The target is a DUF433 domain-containing protein from the PVC group, possibly just one domain of it.

Target sequence: MIRTSSDAQPAGKESETGLSKGRGIQKTPGVCGGSARVVGTRIPVCTLESLRRLDVEEARILDSYPSLTASDLADAWVYANACPVEIDREIRENEED

Starting minibinder sequence: NEKEEIEREIKEVEELLERFKRQLEEFEEEFGGTEIFREFKSKFEFMMKLFKELLEEMEKISLEEVLRKLRFLLIILKAEVRQIKKEYRDLRNQ

Folding the sequences together gives this model.
């Protein structure tokens, strides 16, 4: 699920129980080479997914990227699950020398 | 075997750290006053610290754990080396 930025409130979902949604995932030309990233950061989803595939704990990922929240990671996982061909390709590109 | 794989991955981490360092030096020369430079420098120092800590503890943990920690470092370093090159190019091109 990619978060839209079409209004001042989250579209299609409300956070009423103290759970916050992350900032969303975005592709912006000129930022991370246009790769899907956590909004407000230069952290690509493919990097986070590579760490998840290595079974890196979320606490460890957050320590390595202090600008992220757990809700940001949840957004990244939703995106990676929805767009596996894109993310797999980017992971392979990072693995290449 | 696992020991040979670990040696290869240590050399790969060293090579990526050296590339990151050289790219930081190039970046600093033209853009050293920027926040994005400071972010890359901080990440480089963090990665150097993690690698040093791994090298100091290698004899005390399993070969499997060493390999997992090396893969953790490699994933982040490959992403950072790729990203710093793109950001430098983008800033130079305006």
């Amino acid at each position: 699920m990619i978060r839209t930025s079409s209004d001042a409130q989250p579209a299609g979902k409300e956070s009423e129980t103290g759970l916050s949604k992350g900032r969303g995932i975005q592709k912006t030309p000129g930022v991370c080479g246009g790769s899907a990233r956590v909004v407000g950061t230069r952290i690509p989803v493919c990097t986070l997914e590579s760490l998840r595939r290595l079974d890196v704990e979320e606490a460890r990922i957050l320590d390595s990227y202090p600008s992220l929240t757990a809700s940001d990671l949840a957004d990244a996982w939703v995106y990676a699950n929805a767009c596996p061909v894109e993310i797999d390709r980017e992971i392979r590109e990072n693995e290449e020398d | 075997n696992e020991k040979e794989e670990i040696e290869r991955e240590i050399k790969e981490v060293e090579e990526l750290l050296e590339r990151f360092k050289r790219q930081l030096e190039e970046f600093e020369e033209e853009f050293g006053g920027t926040e994005i430079f400071r972010e890359f420098k901080s990440k480089f120092e963090f990665m150097m610290k993690l690698f040093k800590e791994l090298l100091e503890e290698m004899e005390k943990i399993s070969l499997e754990e060493v390999l997992r920690k090396l893969r953790f470092l490699l994933i982040i370093l490959k992403a950072e080396v790729r990203q710093i090159k793109k950001e430098y190019r983008d800033l130079r091109n305006q």

All structures and binding effects described here come from computation, and none is a laboratory measurement.

The first variant, E12S/K78L/A79K, is predicted to be deleterious. Binder position 12, in helix 1, stays clear of the target. In helix 3, position 78 trades the target's N94 for D97, and position 79 moves from T47 to P44 as alanine becomes a long, charged lysine. The binder settles differently: its F46 and L50 gain nonpolar contacts, but its K43 and R68 lose their hydrogen bonds to the target's backbone. Those losses may explain the result, though no single swap can be blamed. The starting design stays.

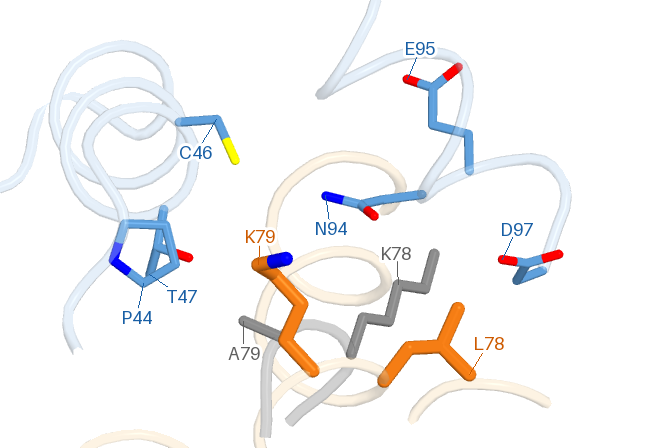
A79K and K78L near the target's P44, T47, N94 and D97, with old side chains gray, new ones orange and target residues blue. The close-ups each come from a single predicted structure, whose polar contacts are dashed; the text counts only contacts that most of the models share.

F72M, in helix 3, has a positive predicted effect. Phenylalanine and methionine both rest against the target's L51, V56 and R60, so the partners are unchanged. A flexible, nonpolar chain may fit this largely hydrophobic patch more comfortably than a rigid ring. The gain comes even though the binder's R68 loses its hydrogen bond to the backbone of target D55. This variant becomes the best design so far.

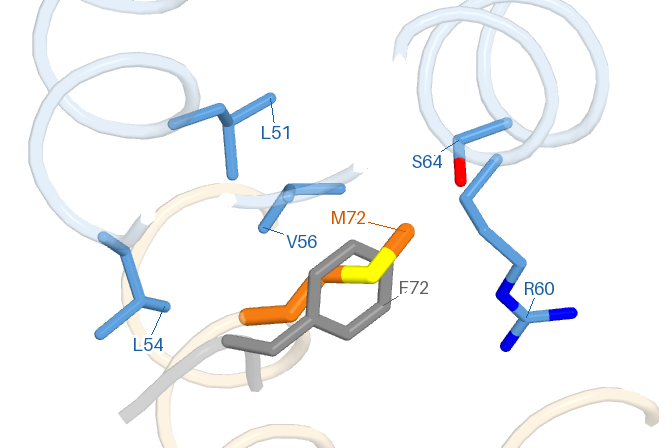
F72M beside the target's L51, V56 and R60.

With K43L, in helix 2, the binder is much less likely to bind, by the model. The lysine donates a hydrogen bond to the backbone of the target's S64 and lies against Y65. Leucine is shorter, has no donor in its side chain, and only grazes S64. The site seems to need a residue that can reach the backbone with a polar tip, and K43 is kept.

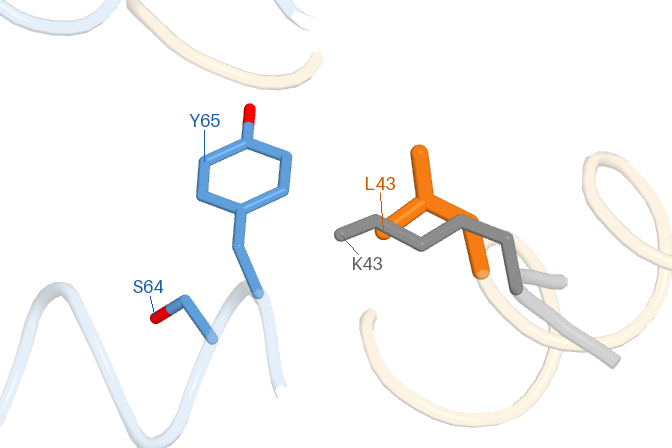
K43L next to the target's S64 and Y65.

D90T is predicted to be neutral. Near the end of helix 3, aspartate and threonine alike make only glancing contact with the target's G30. With so little interaction, the negative charge appears to matter little, and the swap is not adopted.

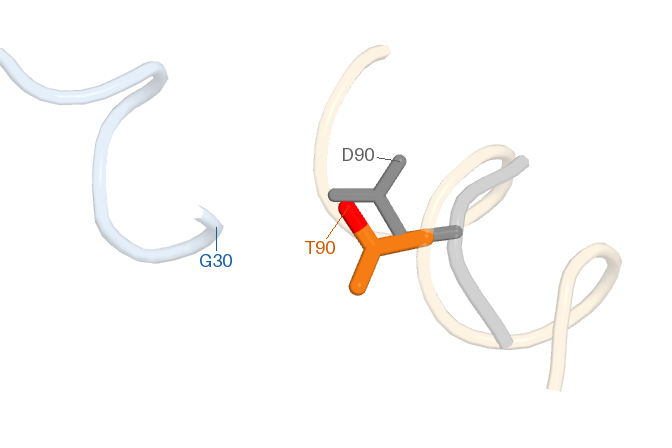
D90T near the target's G30.

K43Q comes out about level by the score. Glutamine's amide keeps the hydrogen bond to the backbone of target S64, although the contact with Y65 goes, as does the one between binder A79 and target T47. Set beside leucine, this suggests that the hydrogen bond matters more at position 43 than the positive charge. The best design so far retains lysine.

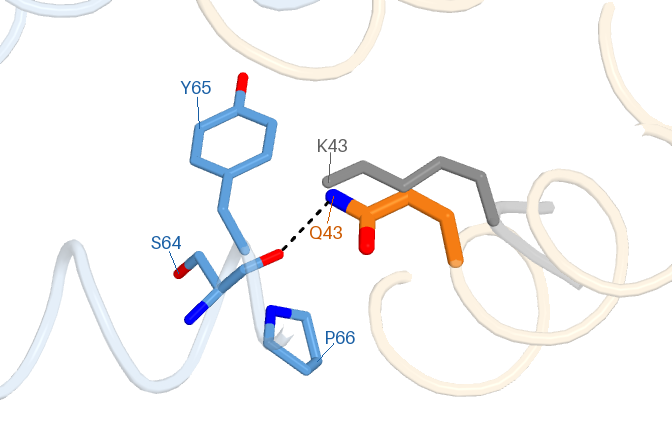
K43Q with the target's S64, Y65 and P66.

For R82L, in helix 3, the predicted effect is negligible. The arginine leans on the target's N94, hydrogen-bonds to it and forms a salt bridge with D97, whereas leucine merely brushes N94. Polar bonds at an exposed site compete with water, which may be why these can go at so little cost. R82 remains.

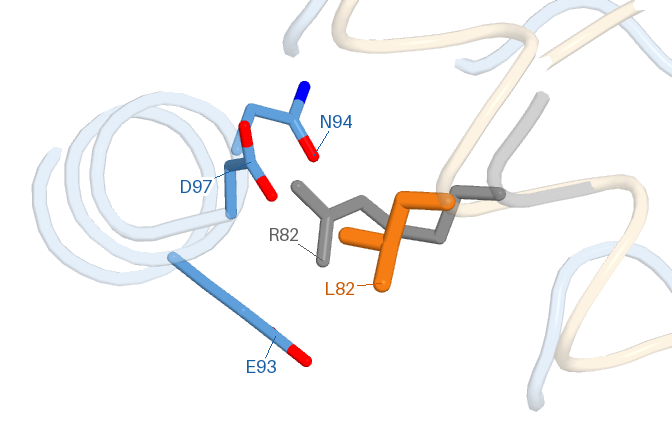
R82L near the target's E93, N94 and D97.

The predicted effect of E80R is strongly negative. The glutamate, in helix 3, has only a faint contact with the target's Y65, yet with arginine the model cannot place the binder reliably. A longer, positive side chain might crowd the interface or repel the target's R42, but there is no trustworthy structure to check this against. The swap is dropped.

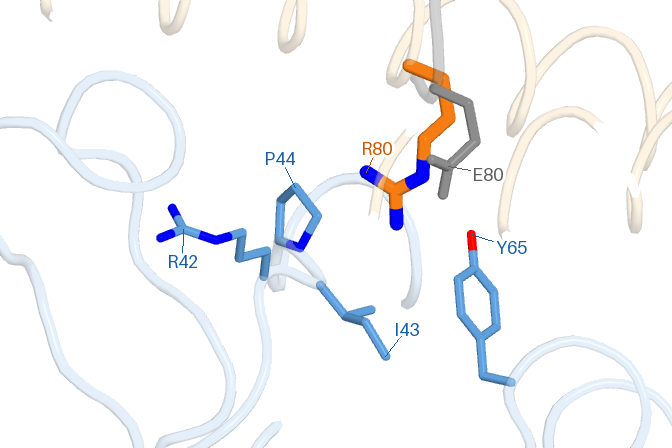
E80R with the target's R42, P44 and Y65.

I36M makes no appreciable difference by the score. In helix 2, the branched isoleucine sits against the target's R42, while methionine makes only slight contact. Close packing here seems to contribute little, and the swap is left out.

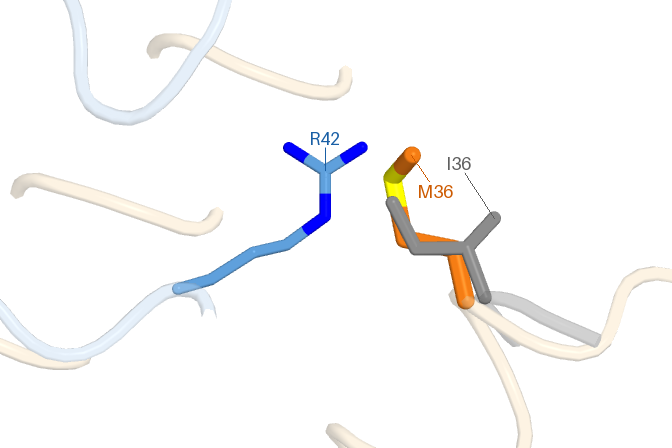
I36M beside the target's R42.

I36V/E65R/K69D is superior by the score. Valine at 36 preserves the contact with the target's R42. In helix 3, the binder's K69 sits close to the target's R60, positive against positive, and aspartate turns that pairing into a salt bridge. E65R goes the other way, bringing a positive charge near R60 where the glutamate had no lasting contact. Binder R68 also gains a salt bridge with target E57, and binder F46 and R82 gain contacts with target P66 and E93. The charge reversal at 69 is a plausible source of the gain, but it is never tried alone. All three swaps are carried forward.

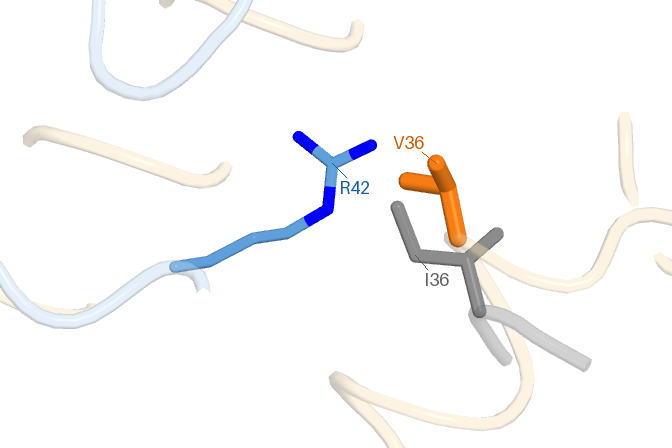
I36V, one of this variant's swaps, beside the target's R42.

The variant E39Q/K43R/I76V is less likely to bind, by the model. In helix 2, glutamine at 39 reduces a salt bridge with the target's R42 to a hydrogen bond, while arginine at 43 keeps the bond to the S64 backbone and adds contact with Y65. In helix 3, valine at 76 still meets the target's L51 and Y65, with one carbon fewer than isoleucine. Weaker charge pairing or looser packing could be responsible, but the effects cannot be separated. None of the three is kept.

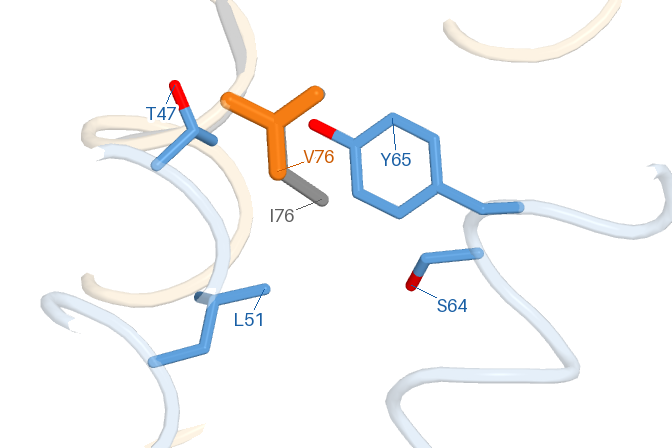
I76V, one of this variant's swaps, among the target's T47, L51, S64 and Y65.

M72A is predicted to be deleterious. Methionine covers the target's L51, V56 and R60, whereas alanine's lone methyl group only skims L51, L54 and V56. Taken with the phenylalanine result, this suggests that the patch needs filling and that a long, adaptable side chain fills it best of those tried. M72 stays.

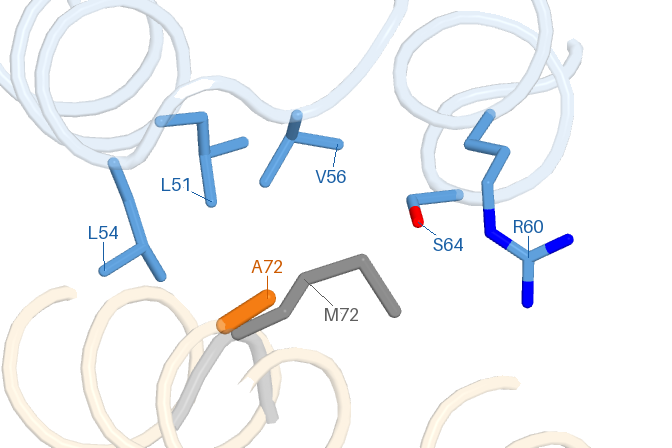
M72A facing the target's L51, L54, V56 and R60.

The model rates F46L, in helix 2, as more likely to bind. Leucine lies against the target's S64 and P66 just as phenylalanine does, while binder A79 and R82 lose contacts with target T47 and E93. The contacts do not explain the gain, though a smaller aliphatic group may sit more easily on this surface. F46L joins the best design so far.

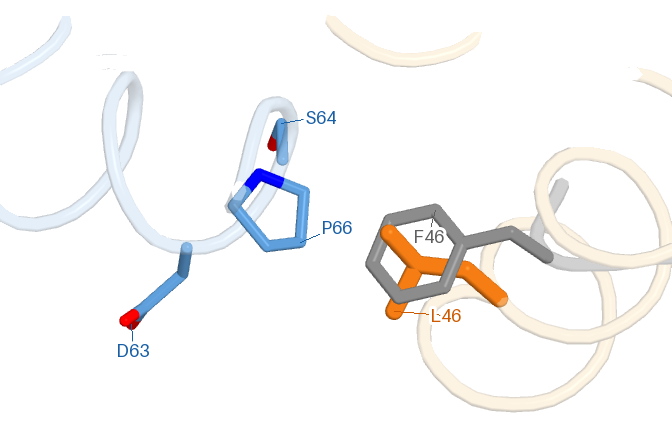
F46L next to the target's D63, S64 and P66.

K86Y is neutral in the prediction. The lysine, in helix 3, just reaches G30 and G33 in a target loop, and tyrosine makes no consistent contact at all. The ring apparently finds nothing to settle against, and little is lost with the lysine. The design is left as it is.

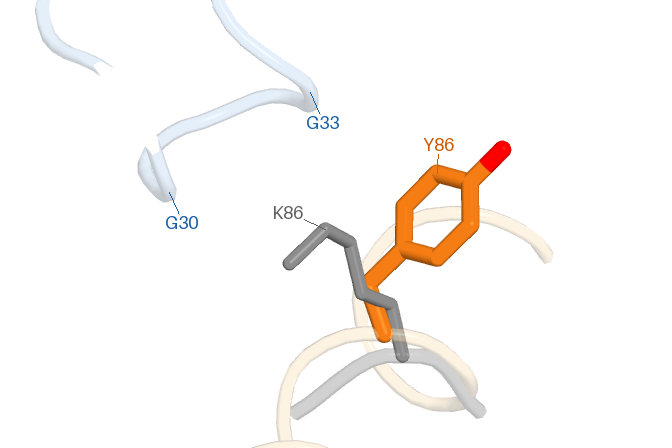
K86Y near the target's G30 and G33.

R82N is inferior by the score. Arginine rests against the target's N94, and the shorter asparagine hardly reaches it, although binder A79 regains contact with target T47. Leucine loosened the N94 contact too, without penalty in an earlier design, so that loss is not a sufficient explanation. Asparagine is less suited to helices than arginine or leucine, which could account for the difference. R82 is retained.

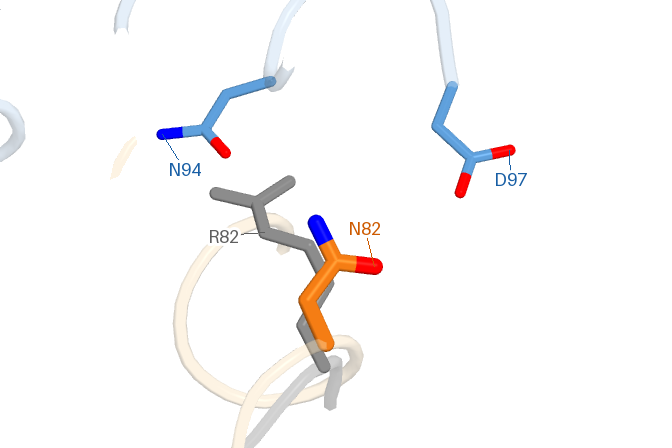
R82N near the target's N94 and D97.

R71K, in helix 3, has a negative predicted effect. Both side chains are positive and both lie against the target's L54. The visible change is in helix 2, where the binder's K43 loses its hydrogen bond to target S64 and its contact with Y65. Arginine may help seat the binder so that K43 can engage, a reminder that a conservative swap can have distant effects. R71 stays in place.

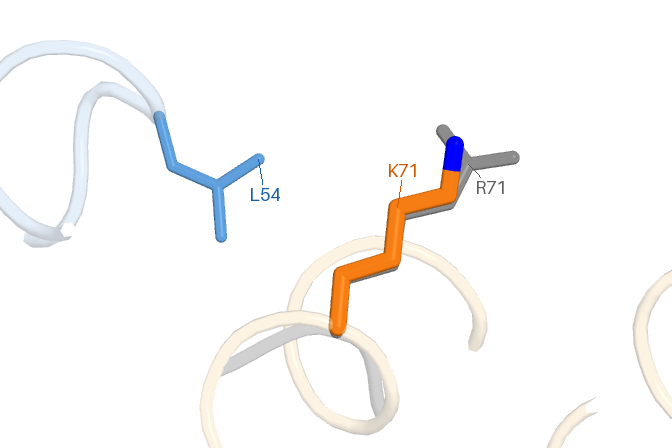
R71K beside the target's L54.

Q83L leaves the prediction essentially unchanged. In helix 3, glutamine hydrogen-bonds to the backbone of the target's R42, and leucine exchanges that bond for nonpolar contact with C32 and P44. Binder V36, I75 and A79 also pick up contacts with target R42, L54 and T47, respectively. The added packing seems to offset the lost bond without surpassing it, so Q83 is kept.

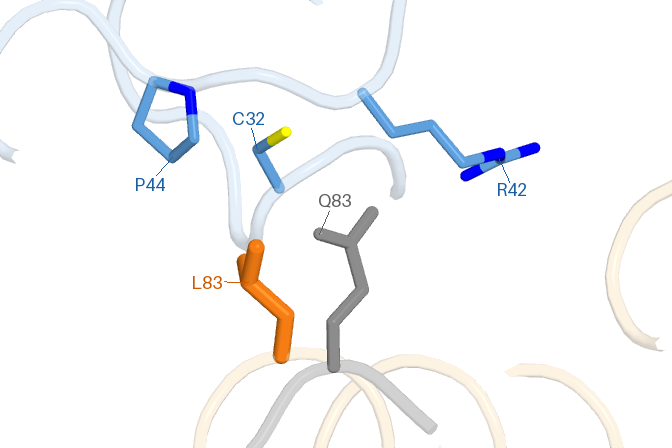
Q83L among the target's C32, R42 and P44.

E80R, now made in the updated design, is again predicted to be severely deleterious. As before, the glutamate only brushes the target's Y65, and the arginine variant yields no dependable binding arrangement. That light contact cannot explain such a large effect, but the repeat suggests that the problem lies with arginine at this position and persists despite the intervening swaps. E80 is retained.

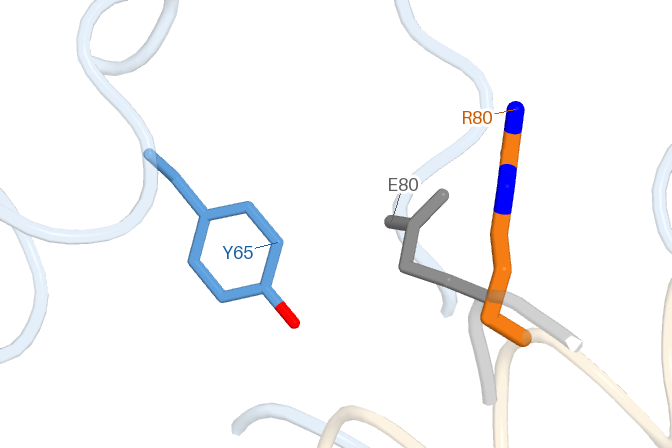
E80R near the target's Y65.

The best design overall is the starting sequence with I36V/F46L/E65R/K69D/F72M. It is far superior to the start by the score, and its interface is predicted with confidence.

Final sequence: NEKEEIEREIKEVEELLERFKRQLEEFEEEFGGTEVFREFKSKFELMMKLFKELLEEMEKISLERVLRDLRMLLIILKAEVRQIKKEYRDLRNQ

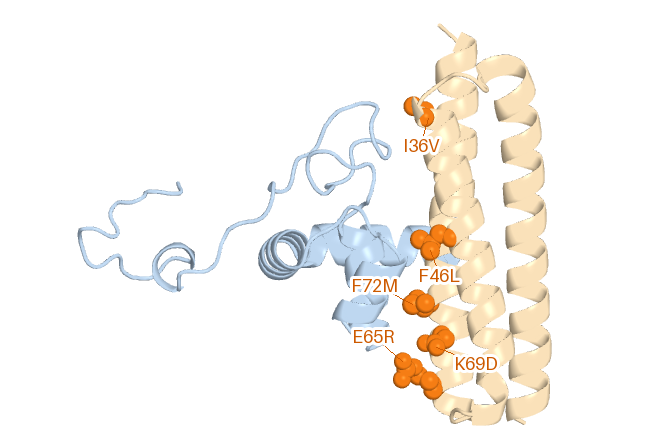
The whole final complex, with the target pale blue, the binder pale orange and the side chains that differ from the start as orange spheres.

The predictions favor a binder that covers the target's hydrophobic patch around L51, L54 and V56 with helix 3. Methionine at binder position 72 does better than either phenylalanine or alanine. Around it, I75 and I76 supply nonpolar bulk against target S50, L51 and Y65, and R68 and R71 lie against L54, with arginine preferred to lysine at 71. From helix 2, L46 meets target S64 and P66 and is favored over phenylalanine, while L50 also rests on S64.

Around this core, the predictions favor well-placed polar groups. Binder position 43 needs a long hydrogen-bond donor for the backbone of target S64, and either lysine or glutamine serves. Acidic residues complement the target's arginines, with D69 pairing with R60 and E87 with R42, although neither is tested in isolation. Position 83 accepts a glutamine that bonds to the target's backbone or a leucine that packs nearby, and position 82 accepts arginine or leucine. Positions 36, 86 and 90 tolerate the single swaps tried there but gain nothing from them.

Above all, the predictions argue against arginine at binder position 80 and leucine at 43, followed by alanine at 72, lysine at 71 and asparagine at 82.